# Designing a minibinder against a DjlA N-terminal domain-containing protein

The target is a co-chaperone DjlA N-terminal domain-containing protein from Cyclobacteriaceae.

Target sequence: MADKTAYNNLKGLLEGISADGRISSNEFQALKSWCQTHQQLAEEKKVFGLFHKKILKIVSDGKVTSEEIGEMKQILNKYEYYFNLSVDLKADLHFLQGICYGIMADGDINKYELHMLKQWLSDNAPIRTTKPFDEIYGIIESVLEDGKIDDEEYKKLQTYFKEFIKLE

Starting binder, 67 residues in three helices: SPMSVEEMIEILMDILAEQMKDPNARETLEELRSQVIIAIYRNPEEIEDLMELLQVIEIALKKLDNQ

The predicted pose of the binder on its target:
């Protein structure tokens, strides 16, 4: 994914820079270029944004010594586990978001969408047991079991999906 | 008041970097899970980021269960 690629590009750049504890003008420009190039991604992704902000603060001081290279390496180490883990989650979140938008757009609940949401919740069992997902899962099970959704169940699902998307 | 998303990220990254060796790691991860769920209710436009945090927290909790 774009944030994992940007993370690993910086990791490689810092590994290449730090052999003698000094940074050349070209290497400093490469760090500044990395910060600029990924500014939009930093606005789109919260975890990457916080990571990018920490790197930018160090680079913005106008010089980077071996001490600042060490600080950046510590930041990389702090985020490494996160960026190595987050591979397939985005597709699942887009699926959930699509289900919610589809339900809210036309007011009809599609059984295919309910099966896919049930599958997603089953694959994420700790979330499934947490309010409101536990209640949503129970309604979905009931609807899929008897093949019908009554007006009360339909309104409950609409209410939960609306609240889930628009909570303040 | 609820914890900010930035605060949640900072705490999570610290726990992950220490490989969950902190004796309070489970309690902290469970608190973060609760805070992320609250944030989902409050900030639905951020659902992609928040669900990603939640999944990472759940993976971390599962790793603690296996140790």
């Amino acid at each position: 994914m774009a944030d994992k690629t940007a993370y690993n590009n910086l990791k490689g750049l810092l590994e290449g820079i730090s052999a003698d504890g000094r940074i050349s003008s070209n290497e400093f420009q490469a760090l500044k270029s990395w910060c600029q190039t990924h500014q939009q991604l930093a606005e789109e992704k919260k975890v990457f944004g916080l990571f990018h902000k920490k790197i930018l603060k160090i680079v913005s001081d106008g010089k980077v010594t071996s001490e600042e290279i060490g600080e950046m390496k510590q930041i990389l180490n702090k985020y490494e586990y996160y960026f190595n883990l987050s591979v397939d989650l985005k597709a699942d979140l887009h699926f959930l978001q699509g289900i919610c938008y589809g339900i809210m757009a036309d007011g009809d609940i599609n059984k295919y969408e309910l099966h896919m949401l049930k599958q997603w919740l089953s694959d994420n069992a700790p979330i499934r047991t947490t309010k409101p997902f536990d209640e949503i899962y129970g309604i979905i099970e009931s609807v899929l079991e008897d093949g019908k959704i009554d007006d009360e169940e339909y309104k409950k699902l609409q209410t939960y999906f609306k609240e889930f998307i628009k909570l303040e | 008041s609820p914890m900010s998303v930035e605060e949640m990220i900072e705490i999570l990254m610290d726990i992950l970097a220490e490989q969950m060796k902190d004796p309070n790691a489970r309690e902290t991860l469970e608190e973060l899970r609760s805070q992320v769920i609250i944030a989902i209710y409050r900030n639905p436009e951020e659902i992609e980021d928040l669900m990603e945090l939640l999944q990472v927290i759940e993976i971390a909790l599962k790793k603690l269960d296996n140790q």

The site is largely helical. The binder's first helix lies against the target's Lys46, Val47, Leu50, Lys54, Lys78, Tyr79, Tyr81 and Tyr82. Its third helix reaches Lys45, Leu85, Leu89, Pro126, Ile127 and Phe164, while its second meets Thr130 and Pro132.

All structures and binding effects described here are computed, not measured. Each candidate is made from the running best and compared with it. Mutated residues always belong to the binder, and the partners they touch belong to the target.

## 1. L16Y/P44A

Leu16, in the first helix, rests on the target's Tyr81, and loop residue Pro44 lies against Ile165 and Leu167. The pair is predicted to impair binding severely, and no reliable complex emerges. Tyrosine may be too bulky beside Tyr81, or alanine may loosen a loop that proline holds in shape.

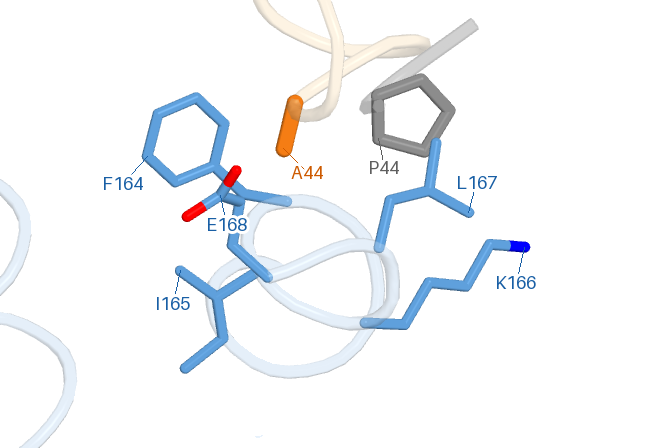
P44A near the target's Phe164, Ile165 and Leu167, with the old side chain gray, the new one orange and target residues blue. The close-ups each come from a single predicted structure, whose polar contacts are dashed; the discussion ignores those that don't recur across predictions.

## 2. I9E/V56A/I59V

Ile9 sits against the target's Lys46, Val47 and Leu50, while Val56 and Ile59 in the third helix touch Tyr82 and Leu85, respectively. Predicted affinity is far lower, and the binder's placement becomes uncertain. Putting a charge into a hydrophobic patch while shortening two nonpolar side chains probably erodes the packing.

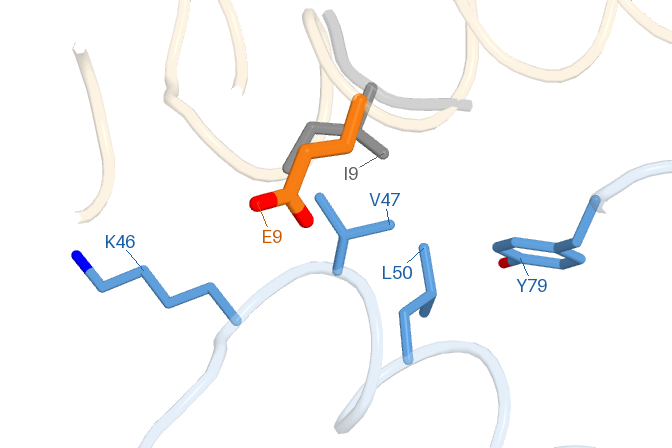
I9E beside the target's Lys46, Val47, Leu50 and Tyr79.

## 3. A17K/K63D

Ala17 lies against the target's Lys78, and Lys63 both packs against and hydrogen-bonds to Tyr81. This candidate comes out behind in the prediction, without a dependable structure. Lys17 could repel Lys78, and the short Asp63 may fail to reach Tyr81.

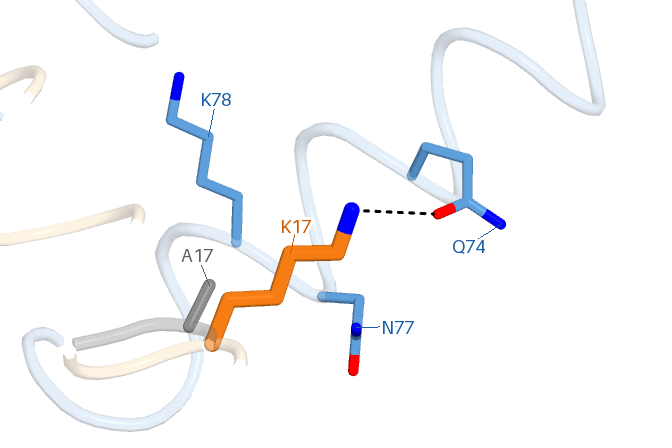
A17K near the target's Gln74, Asn77 and Lys78.

## 4. L16Q/E46K/E48I

Leu16 contacts the target's Tyr81. The binder's Glu46 forms a salt bridge with the target's Lys46, and Glu48 forms one with Lys45 while touching Leu93. Together the mutations are predicted to impair binding greatly, leaving the docking unresolved. They remove acidic partners for the target's lysines and make a hydrophobic contact polar, and either could be costly.

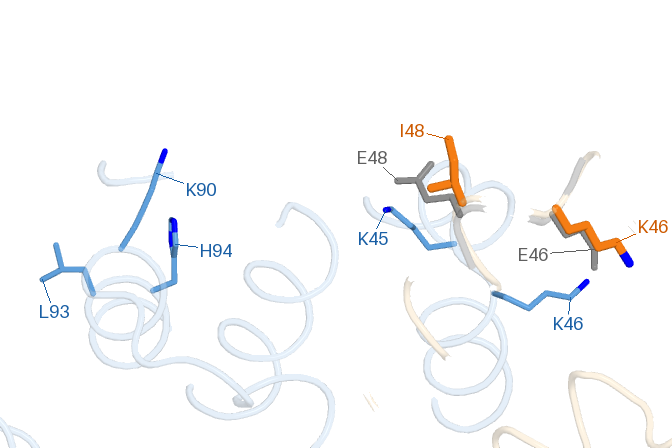
E48I and E46K with the target's Lys45, Lys46, Lys90 and Leu93.

## 5. N43D/L53R

Loop residue Asn43 has no consistent partner, and Leu53 only grazes the target's Val47 and Tyr82. The prediction puts this candidate far behind and yields no trustworthy complex. The old contacts explain little, although arginine might disrupt the binder's own core or fit poorly beside Val47.

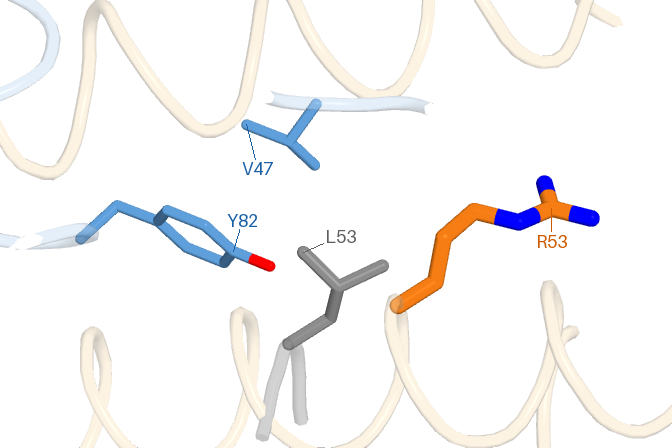
L53R beside the target's Val47 and Tyr82.

## 6. I47V/L54Y/V56T

Along the third helix, Ile47 touches the target's Phe164, Leu54 touches Ile127, and Val56 touches Tyr82. Predicted affinity is lower, with no clear binding arrangement. One side chain shrinks, one grows and one gains polarity, so any of them might spoil a close nonpolar fit.

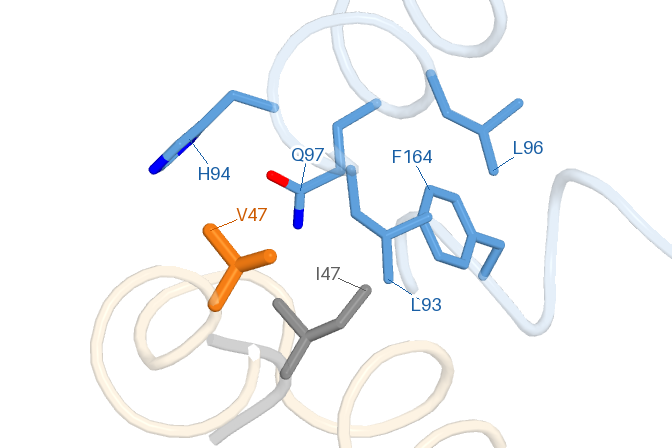
I47V near the target's Leu93, Leu96 and Phe164.

## 7. M13I/I38A/Q55V

Met13 nestles among the target's Lys78, Tyr79 and Tyr82. Ile38, in the second helix, makes no lasting contact, and Gln55 lies on Leu89. The combination is predicted to improve binding and becomes the running best.

Ile13 and Val55 keep their predecessors' partners, and Ala38 stays clear of the target. The binder shifts, bringing Leu12 onto Tyr82, while Ile40 and Ile47 leave Phe164 and Lys63 loses its hydrogen bond. Compact, branched side chains may suit these hydrophobic surfaces better than flexible ones, though no single mutation can be credited.

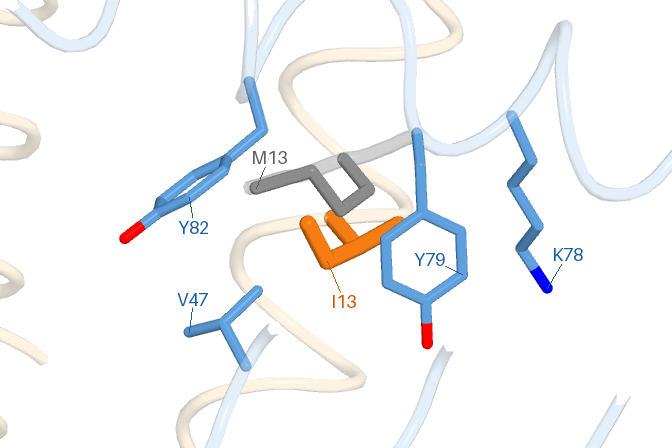
M13I among the target's Val47, Lys78, Tyr79 and Tyr82.

## 8. Q19I/E52D/I59K

Gln19, in the first helix, just brushes the target's Tyr81. Glu52 pairs with Lys45 but lies near the like-charged Asp3, and Ile59 rests on Leu85. Predicted affinity falls sharply.

In a shifted complex, Ile19 packs against Tyr81, and Asp52 keeps the salt bridge and touches Leu89. Lys59 only skims Leu85 and Val87. That looser packing may contribute, but hardly accounts for so large a drop.

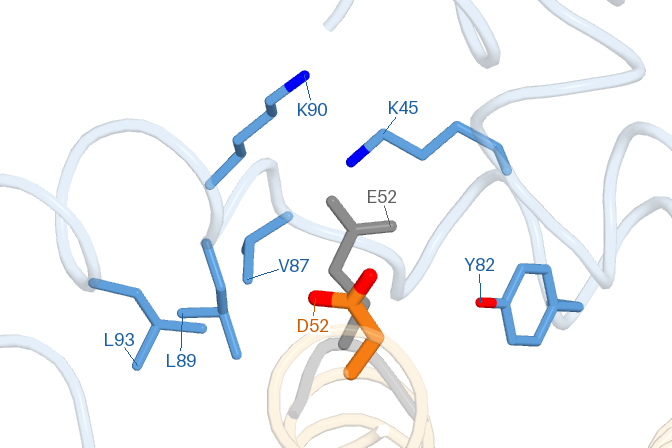
E52D near the target's Lys45, Tyr82, Leu89 and Lys90.

## 9. E6R/L16I/I37K

In the running best, Glu6 touches the target's Leu50, Leu16 spans Tyr81, Tyr82 and Leu85, and Ile37 has no stable partner. This candidate comes out far behind in the prediction and cannot be placed reliably. Added positive charge may be unwelcome at a lysine-rich site, and isoleucine may not reproduce leucine's fit.

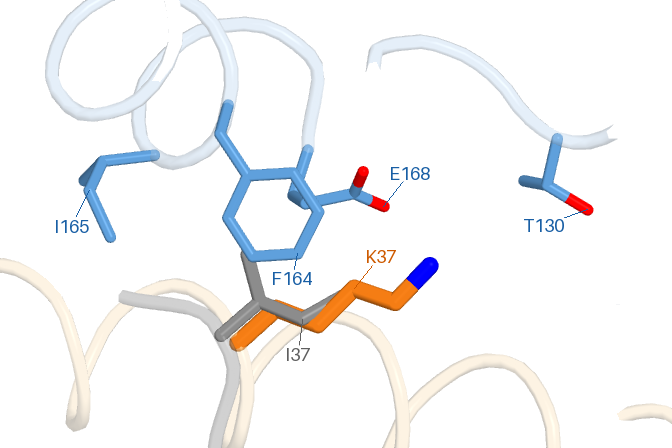
I37K, laid onto the earlier design's pose, near the target's Thr130, Phe164, Ile165 and Glu168.

## 10. K62D/N66Q

Lys62 and Asn66 lie near the end of the third helix, and neither contacts the target steadily. Predicted affinity is about the same, so the running best stays. The new residues also remain off the interface, which probably explains the tolerance, although Glu58 gains a hydrogen bond to the target's Thr130.

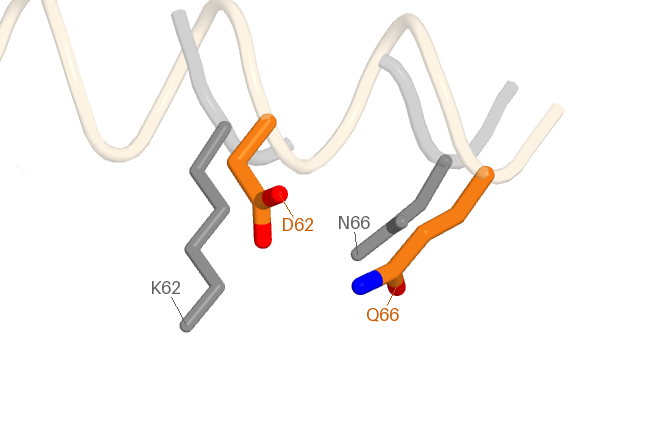
K62D and N66Q, with no target residue close enough to be drawn.

## 11. E45G/E52D

Loop residue Glu45 has no regular partner, while Glu52 bridges to the target's Lys45 close to Asp3. The candidate comes out ahead in the prediction, and both mutations are carried forward.

Asp52 retains the salt bridge without the close approach to Asp3, and Gly45 makes no steady contact. Elsewhere, Met20 meets Tyr81, Ile47 returns to Phe164, and Glu48 pairs with Lys90. The shorter acid may ease repulsion, and glycine may let the loop settle. Candidate 8 also carries E52D, so that mutation alone does not guarantee a gain.

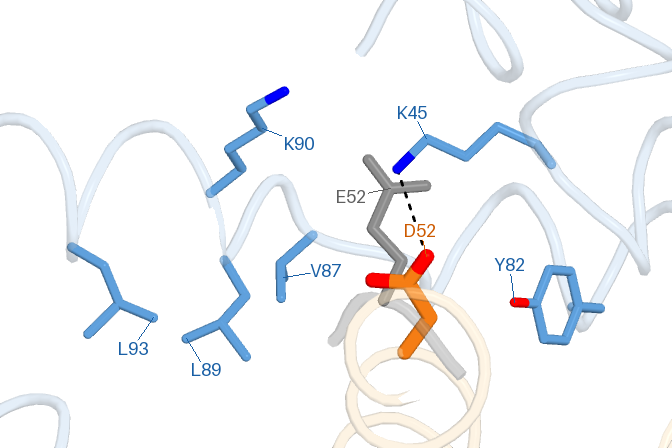
E52D with the target's Lys45, Val87, Leu89 and Lys90.

## 12. E48G/K62D/N66Q

Glu48 now lies along the target's Lys90 and forms a salt bridge with it, while Lys62 and Asn66 remain off the interface. These changes are predicted to impair binding.

None of the new residues holds a contact. Leu54 gains packing on Thr130 and Val55 on Leu89, but the binder's Glu46 loses its packing on the target's Lys46. Since K62D/N66Q is neutral in candidate 10, E48G is the likely cause: glycine removes the salt bridge and tends to destabilize helices.

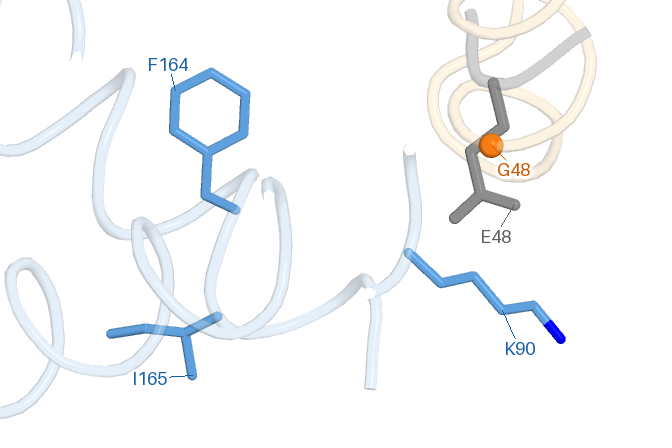
E48G near the target's Lys90, Phe164 and Ile165.

## 13. Q19I/K62D

Gln19 has only a glancing contact with the target's Tyr81, and Lys62 has no steady one. Predicted affinity is much lower, and no credible complex forms. The earlier tolerance of K62D points toward Ile19 in this setting, though the contacts offer no mechanism.

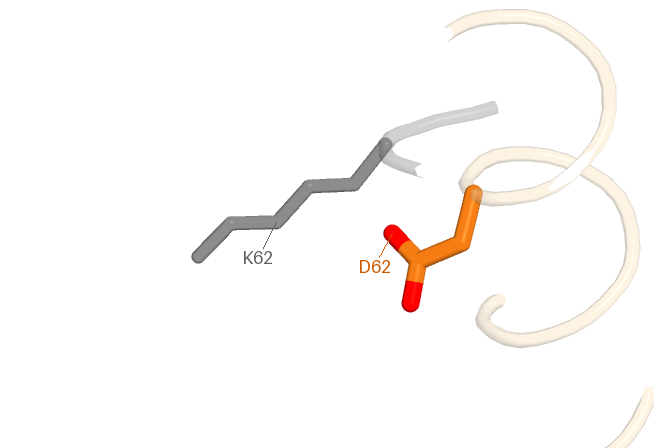
K62D, with no target residue near enough to appear.

## 14. Q19I/I59K

Gln19 lightly touches the target's Tyr81, and Ile59 packs against Leu85. The pair comes out far behind in the prediction.

Ile19 settles on Tyr81 and Lys59 stays on Leu85, but the binder moves. Leu53 gains Tyr82, while Met20 leaves Tyr81, Met51 leaves Phe133, and the salt bridge from Glu48 to Lys90 breaks. Ile19 may compete with its neighbor Met20 for the same ring.

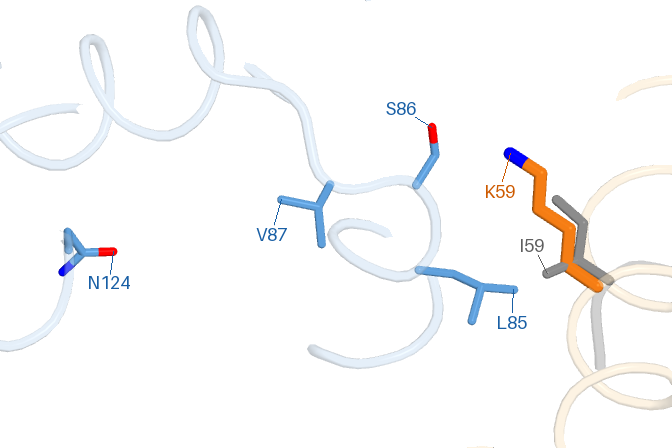
I59K near the target's Leu85, Ser86, Val87 and Asn124.

## 15. E48G/I59K/K62D

Glu48 pairs with the target's Lys90, Ile59 covers Leu85, and Lys62 has no partner. The prediction shows essentially no change, and the running best stands.

Gly48 and Asp62 make no lasting contacts, while Lys59 packs against Leu85, probably through the hydrocarbon part of its side chain. The contacts do not show why losing the salt bridge is tolerated here.

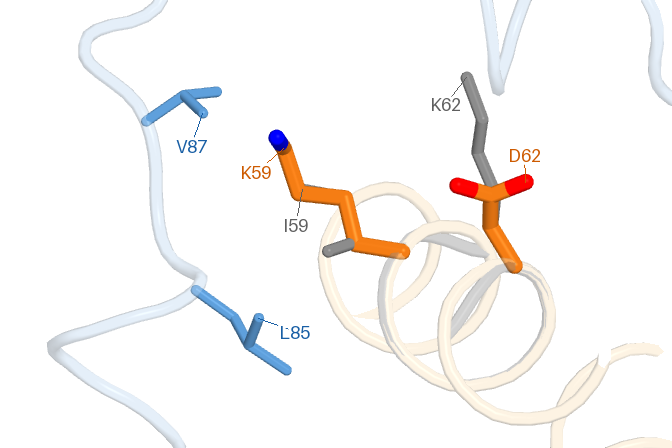
I59K and K62D near the target's Leu85 and Val87, with the old binder laid onto the new pose.

## 16. E48G/I59K

The same replacements of Glu48, on the target's Lys90, and Ile59, on Leu85, are made with Lys62 left in place. Predicted affinity is lower.

Gly48 merely grazes Leu89. Lys59 packs against Leu85 and hydrogen-bonds to its backbone, apparently without making up for the lost salt bridge. Only Asp62 separates candidate 15 from this one, so it may help indirectly, perhaps by pairing with Lys59 along the binder's helix.

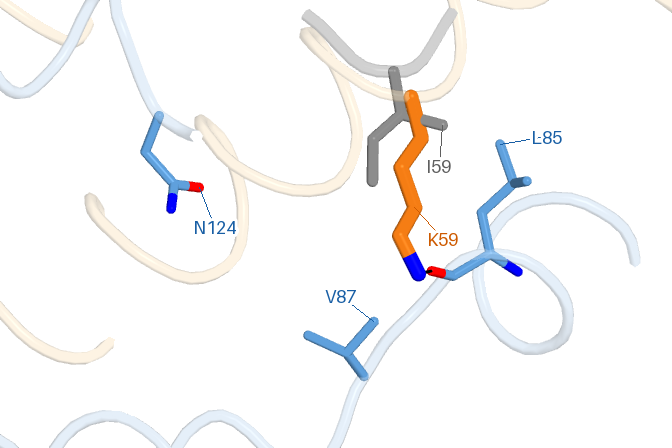
I59K with the target's Leu85, Val87 and Asn124.

## 17. M20G/I59K/K62D

Met20 rests on the target's Tyr81 and Ile59 on Leu85, while Lys62 is free of the target. This candidate comes out about level in the prediction and is not kept.

Lys59 holds on to Leu85, but Gly20 and Asp62 have no steady partners. As the binder shifts, Glu6 leaves Leu50, Ile47 leaves Phe164, and Glu48 loses its salt bridge to Lys90. Met20 appears dispensable here, though why these losses cost so little is unclear.

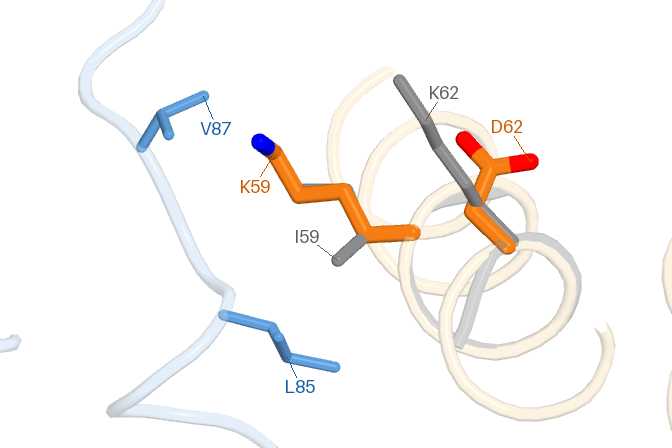
I59K and K62D beside the target's Leu85 and Val87, with the old binder superimposed on the new pose.

## 18. Q19I/M20G/I59K

Gln19 brushes the target's Tyr81, Met20 packs against it, and Ile59 lies on Leu85. The three mutations are predicted to improve binding, giving a new running best.

Ile19 takes over the contact with Tyr81, Gly20 has no steady partner, and Lys59 remains on Leu85. Ile37 and Leu54 also gain Thr130, and Glu58 gains Ile127. This candidate differs from candidate 14 only by M20G, so removing the methionine reverses a large predicted loss. Ile19 plausibly needs that room, which fits the poor showing of every candidate combining it with Met20.

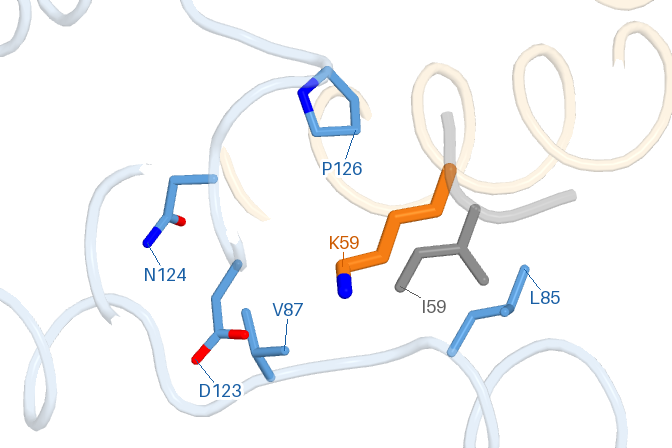
I59K near the target's Leu85, Val87, Asp123, Asn124 and Pro126.

## The final design and what the target favors

Candidate 18 is the best overall, carrying M13I/Q19I/M20G/I38A/E45G/E52D/Q55V/I59K. Its predicted affinity is far higher than the starting binder's, and its interface is modelled with confidence.

Final sequence: SPMSVEEMIEILIDILAEIGKDPNARETLEELRSQVIAAIYRNPGEIEDLMDLLVVIEKALKKLDNQ

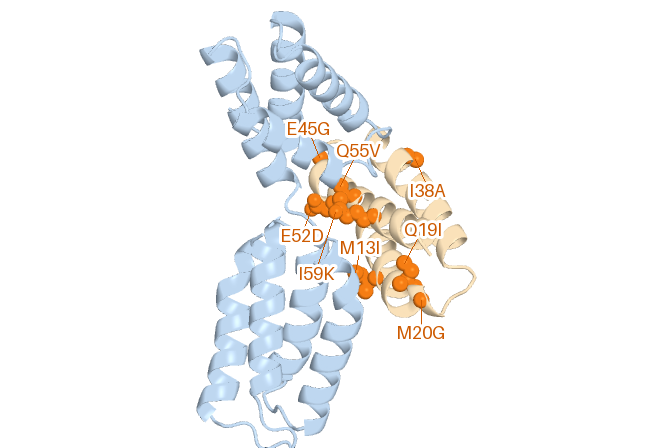
The whole final complex, with the target pale blue, the binder pale orange and side chains that differ from the start as orange spheres.

The predictions favor closely fitted nonpolar side chains on the first and third helices. The binder's Ile9 covers the target's Val47 and Leu50, while Leu12, Ile13, Leu16 and Ile19 meet the cluster of Tyr79, Tyr81 and Tyr82. On the third helix, Ile47 and Met51 reach Phe164, Val55 meets Ile127, and Val56 lies on Tyr82 and Leu85. Position 59 can cover Leu85 with isoleucine or lysine.

Around this packing, the predictions favor acids facing the target's lysines. Glu6 and Glu46 pair with the target's Lys46, Glu10 with Lys54, Asp14 with Lys78, Glu48 with Lys90, and Asp52 with Lys45. Positions 62 and 66 lie off the interface and allow some variation.

The changes to avoid, judged mostly from combined mutations, are charges at positions 9 and 53, positive residues at 6, 17 and 46, and replacements of Leu16 or Val56. Removing Glu48 never brings a predicted gain. Neighbors should also be chosen together: the predictions favor isoleucine at position 19 beside a glycine at 20, and disfavor it beside methionine.